# Redesigning a minibinder against a calcineurin-like phosphoesterase domain

The target is a calcineurin-like phosphoesterase domain-containing protein from the DPANN group.

Target sequence: MKIFITSDTHFSHGNIIGYTGRPFKTAEEMDNEIIKRWDKKVGKDDLVIHLGDFGLGSKEEIIGIKNQLNGTIILLKGNHDHKSTREAGFILIKGALEIGKIIFSHSPLLKEDIPKGFINVHGHIHEKESFNGINVSVEKTGYAPISLEELSEIIKEKAK

Starting binder sequence: MKFTKEEFLEYVKKFEESGGDMKIFEKIIEKLSKYEGKLLRMKPEDPKNANKLLNVLYKLFYEQ

Backbone model:
Amino acid sequence: MKIFITSDTHFSHGNIIGYTGRPFKTAEEMDNEIIKRWDKKVGKDDLVIHLGDFGLGSKEEIIGIKNQLNGTIILLKGNHDHKSTREAGFILIKGALEIGKIIFSHSPLLKEDIPKGFINVHGHIHEKESFNGINVSVEKTGYAPISLEELSEIIKEKAK
Amino acid sequence: MKFTKEEFLEYVKKFEESGGDMKIFEKIIEKLSKYEGKLLRMKPEDPKNANKLLNVLYKLFYEQ
């Protein structure tokens, strides 16, 4: 079982393409390409920690996309994860998830809220640079999940 | 003091028999955190999500 991290996929959210400069023409093209890149890296028995804002759409649309994605998905509830997403069968966590010295959150934490020796891994800010943590929004990760090993290398390089 | 697979499953059974008492879930996370020597903190949305998460934690820590 491998562990992957992703955030802010915004499946079926056509307006996100323009808002964040995603290199896709339509929501359908975007969804298909993100699913393809996800399934290329994530196996059926793997775990994905999704830091929030999975997608927009009806419950049936969200379930349809979830069924095309490999792995078991733990979802940190984001600002746009409404009832349709919450009822789609994800493993739902509210607030932050802490593993070792990593604090996973939907939104970036303020510097004063990050304990000494910890690092914040988050989404929410899409294409923008994180000042206090590591932004793993799909715009920063090539529209694919990153492995925990890849994340560890990013953390190591940031600590220099 | 190791948190064995058998002990983990006994706590999961207690959690299920209690109708999802979150104090039991928190005890399981506390014991896993102590055994692994790593901080673990998570807040499942509700007892159903807590139970799903316990199944993932079982596979992660005891099926290796």

All structures and outcomes described here were computed, and none was measured in an experiment.

## Round 1: L to K at position 60

The binder's L60, in helix 3, packed against the target's M1 and I3. Replacing it with K was predicted to be neutral, so the starting design remained the running best. K60 lost I3 but still lay against M1 and hydrogen-bonded to its backbone, perhaps trading a little nonpolar contact for a comparable polar one.

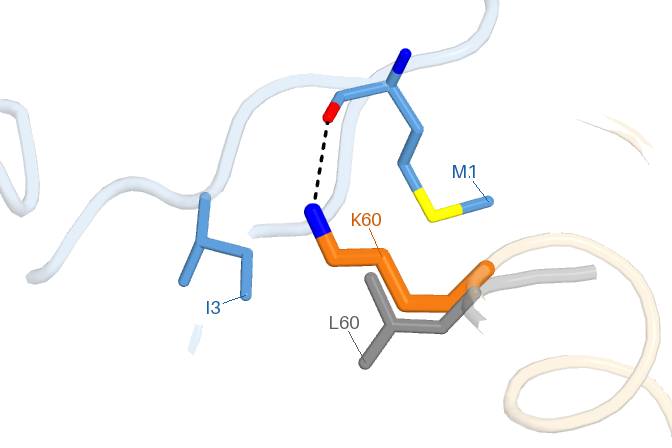
L to K at position 60 beside target M1 and I3, with the old side chain in gray, the new one in orange and target residues in blue. Here and below, any dashes link polar atoms that lie close in one sampled model; a bond that most other predictions lack is treated as absent in the text.

## Round 2: N to W at position 49

Also in helix 3, the binder's N49 rested on target L92 and hydrogen-bonded to its backbone. With W there, computed binding went down sharply, and the substitution was dropped. The complex had no reliable predicted arrangement, so no new contacts could be assigned. The bulky indole ring may not have fitted where the helix approached the target.

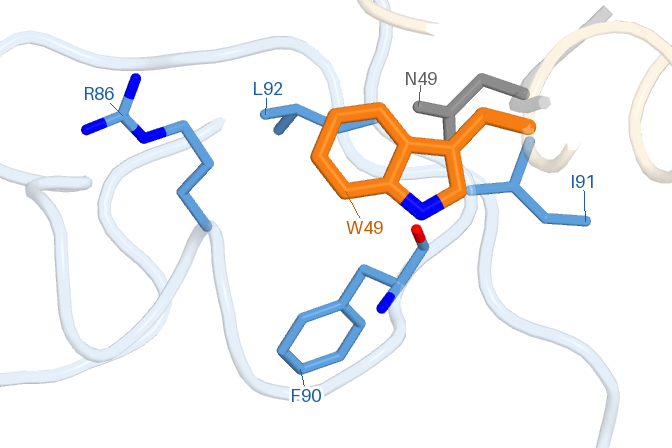
N to W at position 49, with target R86, F90, I91 and L92.

## Round 3: L to N at position 39

The binder's loop residue L39 made a backbone-to-backbone hydrogen bond with target G100 and packed against F118. The N variant was predicted to bind more tightly and became the running best.

N39 gave up F118 but kept the backbone pairing, settled against G100, and added hydrogen bonds to target E98 and the G100 backbone. A short amide can both donate and accept hydrogen bonds, which probably suited these polar groups better than leucine did.

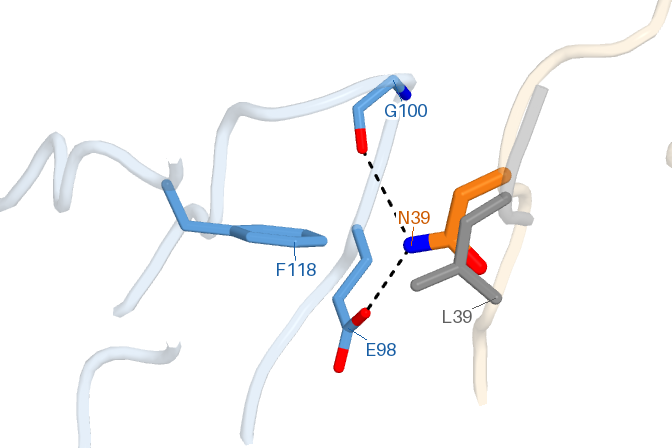
L to N at position 39, with target E98, G100 and F118.

## Round 4: N to W at position 39, K to F at 43, E to D at 45

These substitutions all fell in the binder's loop. N39 hydrogen-bonded to target E98 and G100, K43 paired its backbone with target K94, and E45 paired with target L92 while touching L92 and K94. The combination underperformed in silico and was discarded.

The backbone pairings survived. W39 bonded to E98 and reached F118, F43 lay against K94, and D45 formed a salt bridge with target K77. The extra bond from N39 to the G100 backbone was lost, which may have mattered, but no single substitution could be blamed.

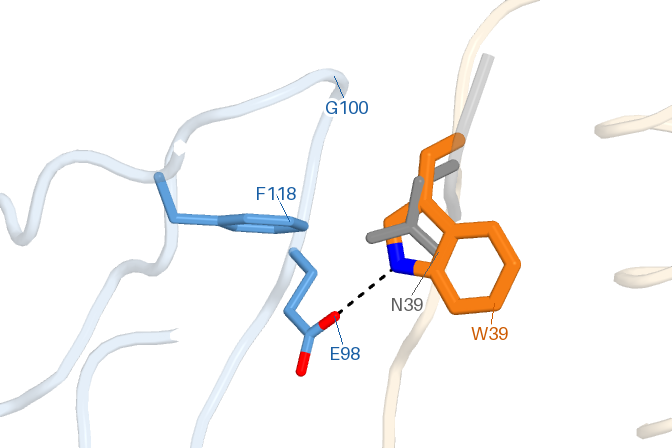
N to W at position 39, with target E98, G100 and F118.

## Round 5: K to R at position 43

The binder's K43 met target K94 through a hydrogen bond between their backbones. Substituting R was predicted to be tolerated, without gain, and the running best stood. R43 made the same bond, as expected when one long cationic side chain replaces another at a main-chain contact.

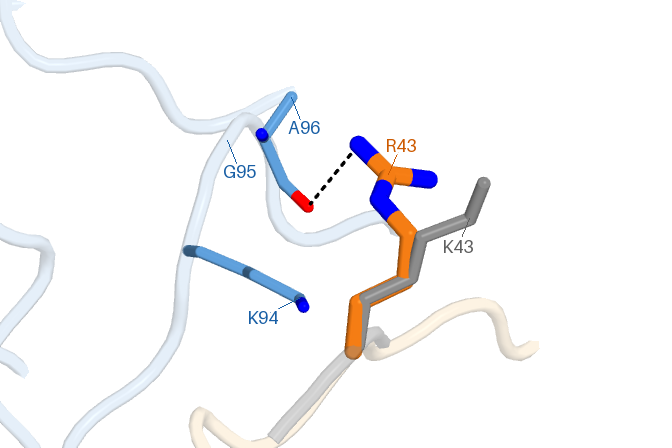
K to R at position 43, with target K94, G95 and A96.

## Round 6: K to I at position 38, R to K at 41, N to S at 49

In the binder's loop, K38 touched target G100, and R41 packed and paired backbones with target E98. In helix 3, N49 bonded to the backbone of target L92. Together the substitutions were predicted to be beneficial, and all were carried forward into the new running best.

I38 only grazed G100, while K41 kept the contacts of R41. S49 retained the bond to L92 and packed against both I91 and L92, and the binder's K52 gained a hydrogen bond to the backbone of target G89. The smaller serine may have let the helix sit closer, consistent with the result for tryptophan, although it was never tested alone.

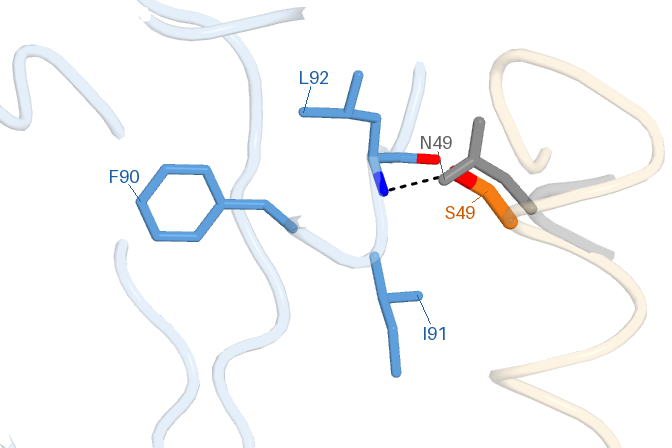
N to S at position 49, with target F90, I91 and L92.

## Round 7: P to D at position 44

The binder's loop residue P44 only brushed target L92 and I93. Changing it to D was predicted to be severely damaging, so proline stayed. No trustworthy model of the complex emerged. Proline restricts the backbone and may have held its neighbours in position to pair with the target, a role that its sparse contacts would not reveal.

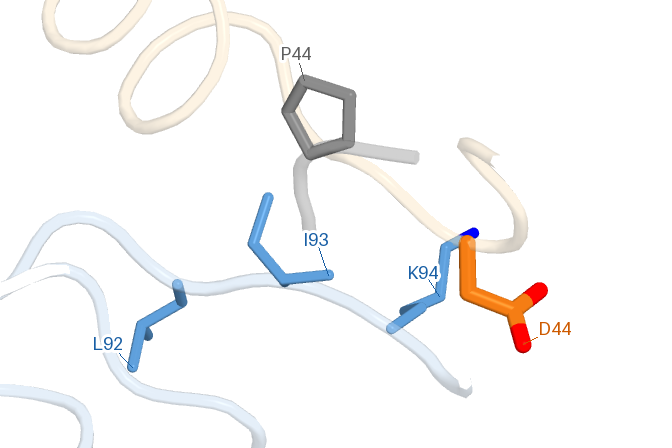
P to D at position 44, with the variant laid onto the earlier design's pose near target L92, I93 and K94.

## Round 8: L to Q at position 40

L40, in the binder's loop, packed against target I99. The Q variant was predicted to bind far more weakly and was set aside. Q40 lost I99 and made only glancing contact with target E98. The leucine probably served as a hydrophobic anchor that a polar amide could not replace.

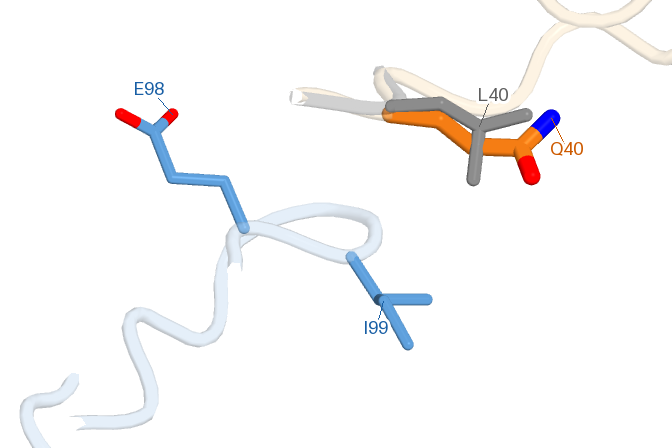
L to Q at position 40, with target E98 and I99.

## Round 9: L to K at position 9

The binder's L9, in helix 1, had no persistent contact with the target. Computed binding held level with K in its place, and the running best was unchanged. K9 was also away from the interface, which probably explained the indifference.

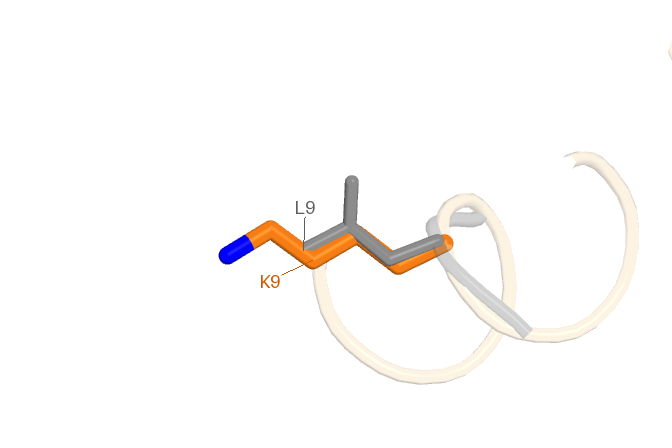
L to K at position 9, with no target residue near enough to draw.

## Round 10: L to M at position 40, K to R at 41, L to K at 53

The binder's L40 packed on target I99, K41 paired with target E98, and L53 in helix 3 lay against target I91. This variant underperformed by a wide margin in silico and was not kept.

The binder docked differently. M40 now touched target I91 and I93, while R41 paired with L92 and sat near the like charge of target K94. K53 still touched I91. Since R41 had been present in the starting design, the changes to the two leucines were the likelier causes, though neither was isolated.

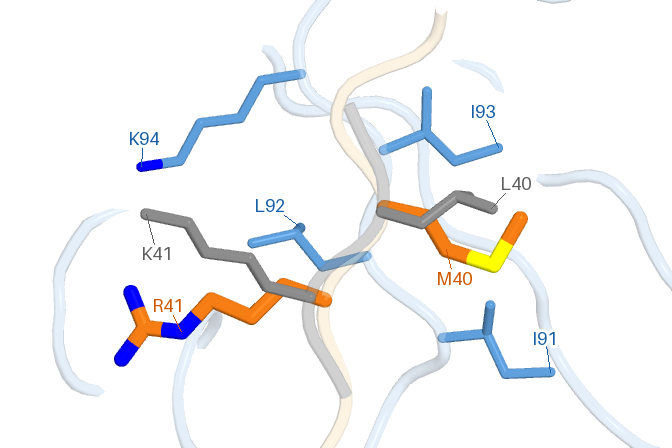
K to R at position 41 and L to M at 40, with the old binder laid onto the new pose near target I91, L92, I93 and K94.

## Round 11: N to D at position 55

N55, in the binder's helix 3, made no lasting contact with the target. The change to D was predicted to be neutral and was not adopted. D55 likewise stayed clear of the target. Elsewhere, the binder's E45 gained a salt bridge with target K77, with no evident benefit.

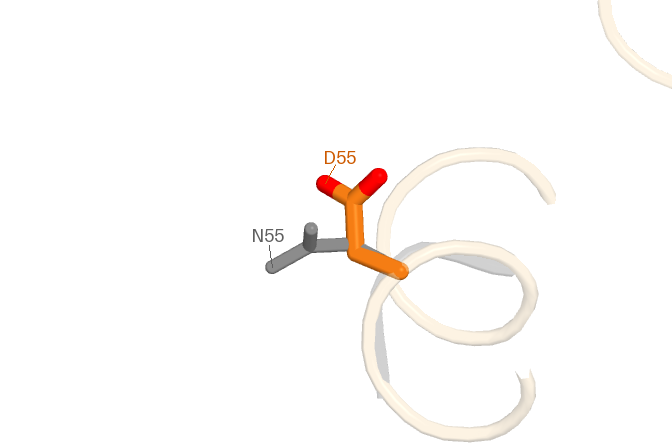
N to D at position 55, with no target residue close enough to show.

## Round 12: I to S at position 38, M to Y at 42, K to M at 43

Along the binder's loop, I38 grazed target G100, M42 packed against target L97, and K43 paired with target K94. Computed binding went down steeply with these substitutions, and the running best stood. The complex could not be modelled with confidence. A large, rigid tyrosine may have fitted poorly against L97, but the other changes could also have contributed.

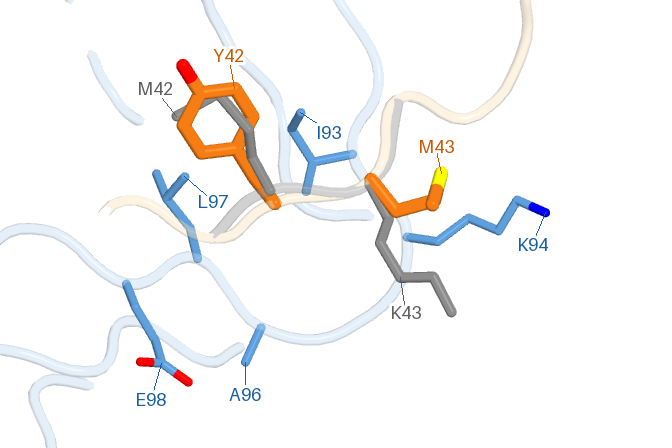
M to Y at position 42 and K to M at 43, with target I93, K94, A96, L97 and E98.

## Round 13: I to L at position 38, K to D at 43, E to Q at 45

The binder's I38 lay lightly against target G100, while K43 and E45 paired their backbones with target K94 and L92, respectively. The set was predicted to be deleterious and was discarded.

The loop slid along the target. D43 now paired with L92 and formed a salt bridge with target K77, Q45 lost steady contact, and L38 skimmed target L97 to I99. The binder's G37 took over the pairing with G100, and N39 exchanged its earlier hydrogen bonds for backbone pairing with E98. The new salt bridge apparently did not compensate for this shifted alignment.

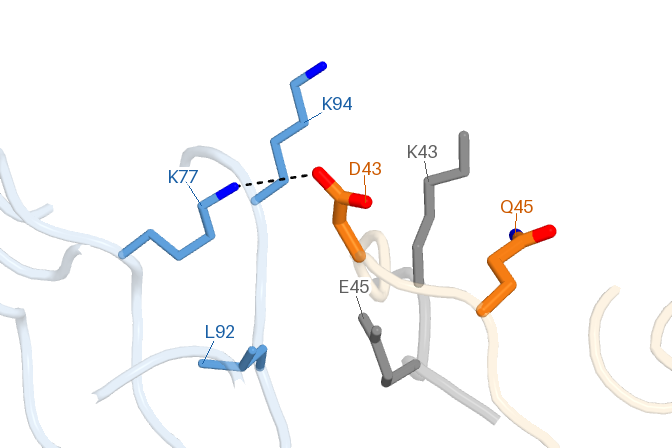
K to D at position 43 and E to Q at 45, with the old binder laid onto the new pose near target K77, L92 and K94.

## Round 14: K to R at position 23

The binder's K23, in helix 2, did not steadily touch the target. The R variant performed about equally in silico, leaving the running best in place. R23 made no stable contact either, so the target probably had little way to distinguish the two.

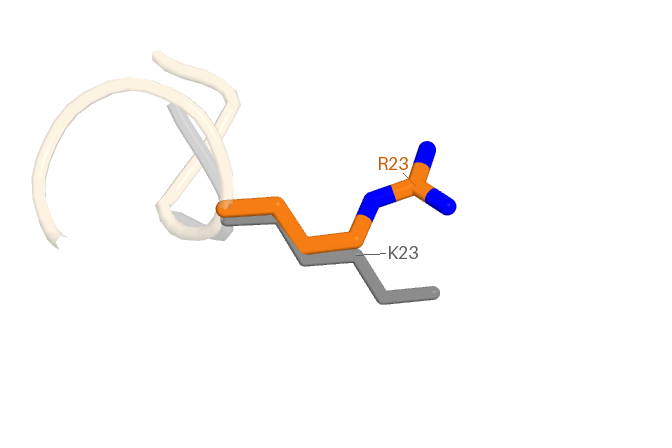
K to R at position 23, with no target residue within drawing range.

## Round 15: K to Y at position 43, L to F at 53, L to K at 60

The binder's K43 paired with target K94, L53 packed on target I91, and L60 by now only brushed target M1 and I3. The combination was predicted to bind much more weakly and was not retained.

Y43 kept the pairing and lay against K94, F53 touched target I74 and I91, and K60 touched M1. The binder's M42 and V56 gained contacts with target I93 and M1, respectively, but L40 lost I99 and K59 lost M1. K60 alone had been neutral in an earlier design, so the aromatic residues may have disturbed the fit, displacing the L40 anchor.

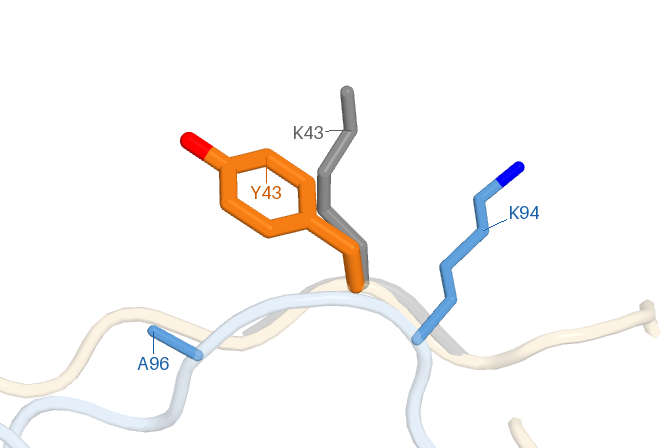
K to Y at position 43, with target K94 and A96.

## Round 16: N to L at position 39, K to H at 41, P to I at 44

In the binder's loop, N39 hydrogen-bonded to target E98 and G100, K41 paired with E98, and P44 lightly touched target L92 and I93. These substitutions were predicted to be highly damaging, and none was carried forward.

L39 regained target F118 but kept only the backbone pairing among its hydrogen bonds. H41 behaved like K41, and I44 and M42 packed on target I93. The binder's E45 left L92 for a salt bridge with target K94, and L53 lost target I91. Undoing the gain at position 39 probably contributed, and removing proline may have loosened the end of the loop.

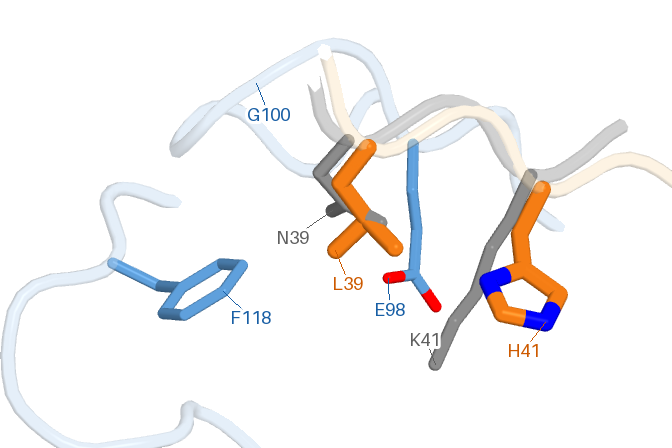
N to L at position 39 and K to H at 41, with target E98, G100 and F118.

## Round 17: L to Y at position 60

The binder's L60 made only faint contact with target M1 and I3. Substituting Y left computed binding about the same, so leucine stayed. Y60 packed more fully against both residues, suggesting that extra contact at this end of the helix counted for little.

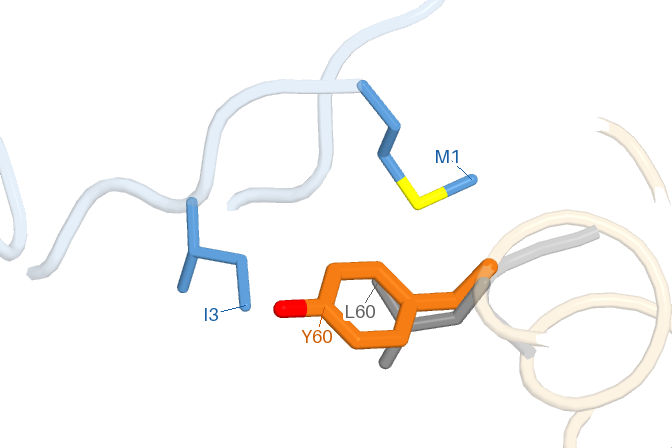
L to Y at position 60, with target M1 and I3.

## Round 18: M to I at position 42

The binder's M42 rested against target L97. An I here was predicted to be tolerated but no better, and the running best was retained. I42 preserved the contact, while the binder's K41 gained a salt bridge with target E98. A medium-sized nonpolar side chain seemed sufficient.

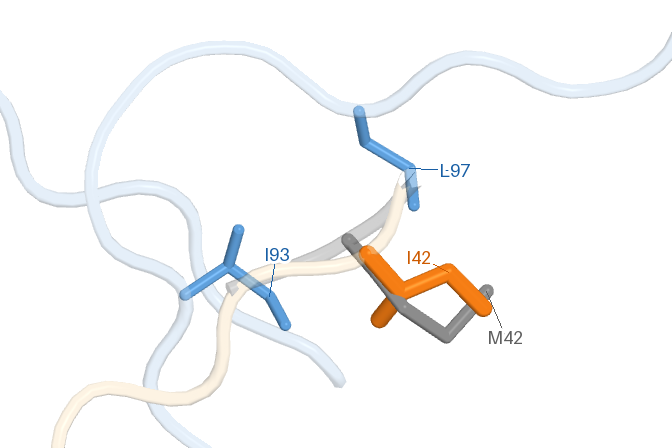
M to I at position 42, with target I93 and L97.

## Round 19: K to L at position 52

K52, in the binder's helix 3, packed on target I91 and hydrogen-bonded to the backbone of target G89. The change to L was predicted to be neutral and was not taken up. L52 lost the bond but kept I91, and the binder's L53 gained contact with target I74. The added nonpolar packing may have offset the loss.

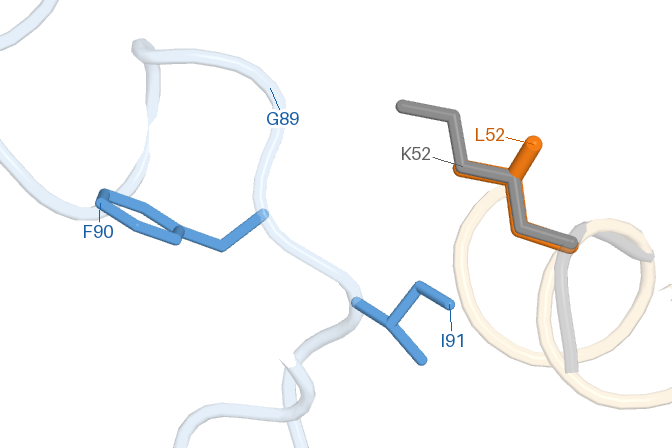
K to L at position 52, with target G89, F90 and I91.

## The final design

The best design overall came from round 6. It carried K to I at position 38, L to N at 39, R to K at 41 and N to S at 49. It far outperformed the starting design in silico, and its interface was predicted with confidence.

Final binder sequence: MKFTKEEFLEYVKKFEESGGDMKIFEKIIEKLSKYEGINLKMKPEDPKSANKLLNVLYKLFYEQ

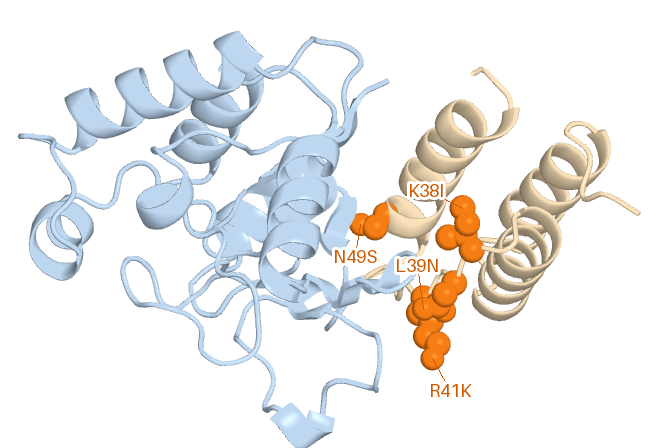
The whole final complex, with the target in pale blue, the binder in pale orange and side chains that differ from the start as orange spheres.

## What this target wants from a binder

The predictions favored a loop whose backbone paired with the target: binder positions 39, 41, 43 and 45 with target G100, E98, K94 and L92, respectively. Along this loop, they favored the small polar N at 39, L at 40 against target I99, M or I at 42 against target L97, and P at 44. Either K or R appeared workable at 41 and 43.

In helix 3, the models favored a small polar residue at 49, near the backbone of target L92. Position 52 accepted K or L against target I91. L53, V56 and K59 completed the surface against target I91, L47 and M1, respectively, though none was varied alone. Position 60 tolerated varied side chains, and the substitutions at 9, 23 and 55 made little predicted difference.

The clearest things to avoid were W at 49, Q at 40 and D at 44, each predicted to be very damaging on its own. Aromatic residues at 39, 42, 43 and 53 appeared only in underperforming combinations, so the evidence against them was weaker. New salt bridges did not by themselves signal a gain, and the predictions favored preserving the loop's alignment and its hydrophobic anchors.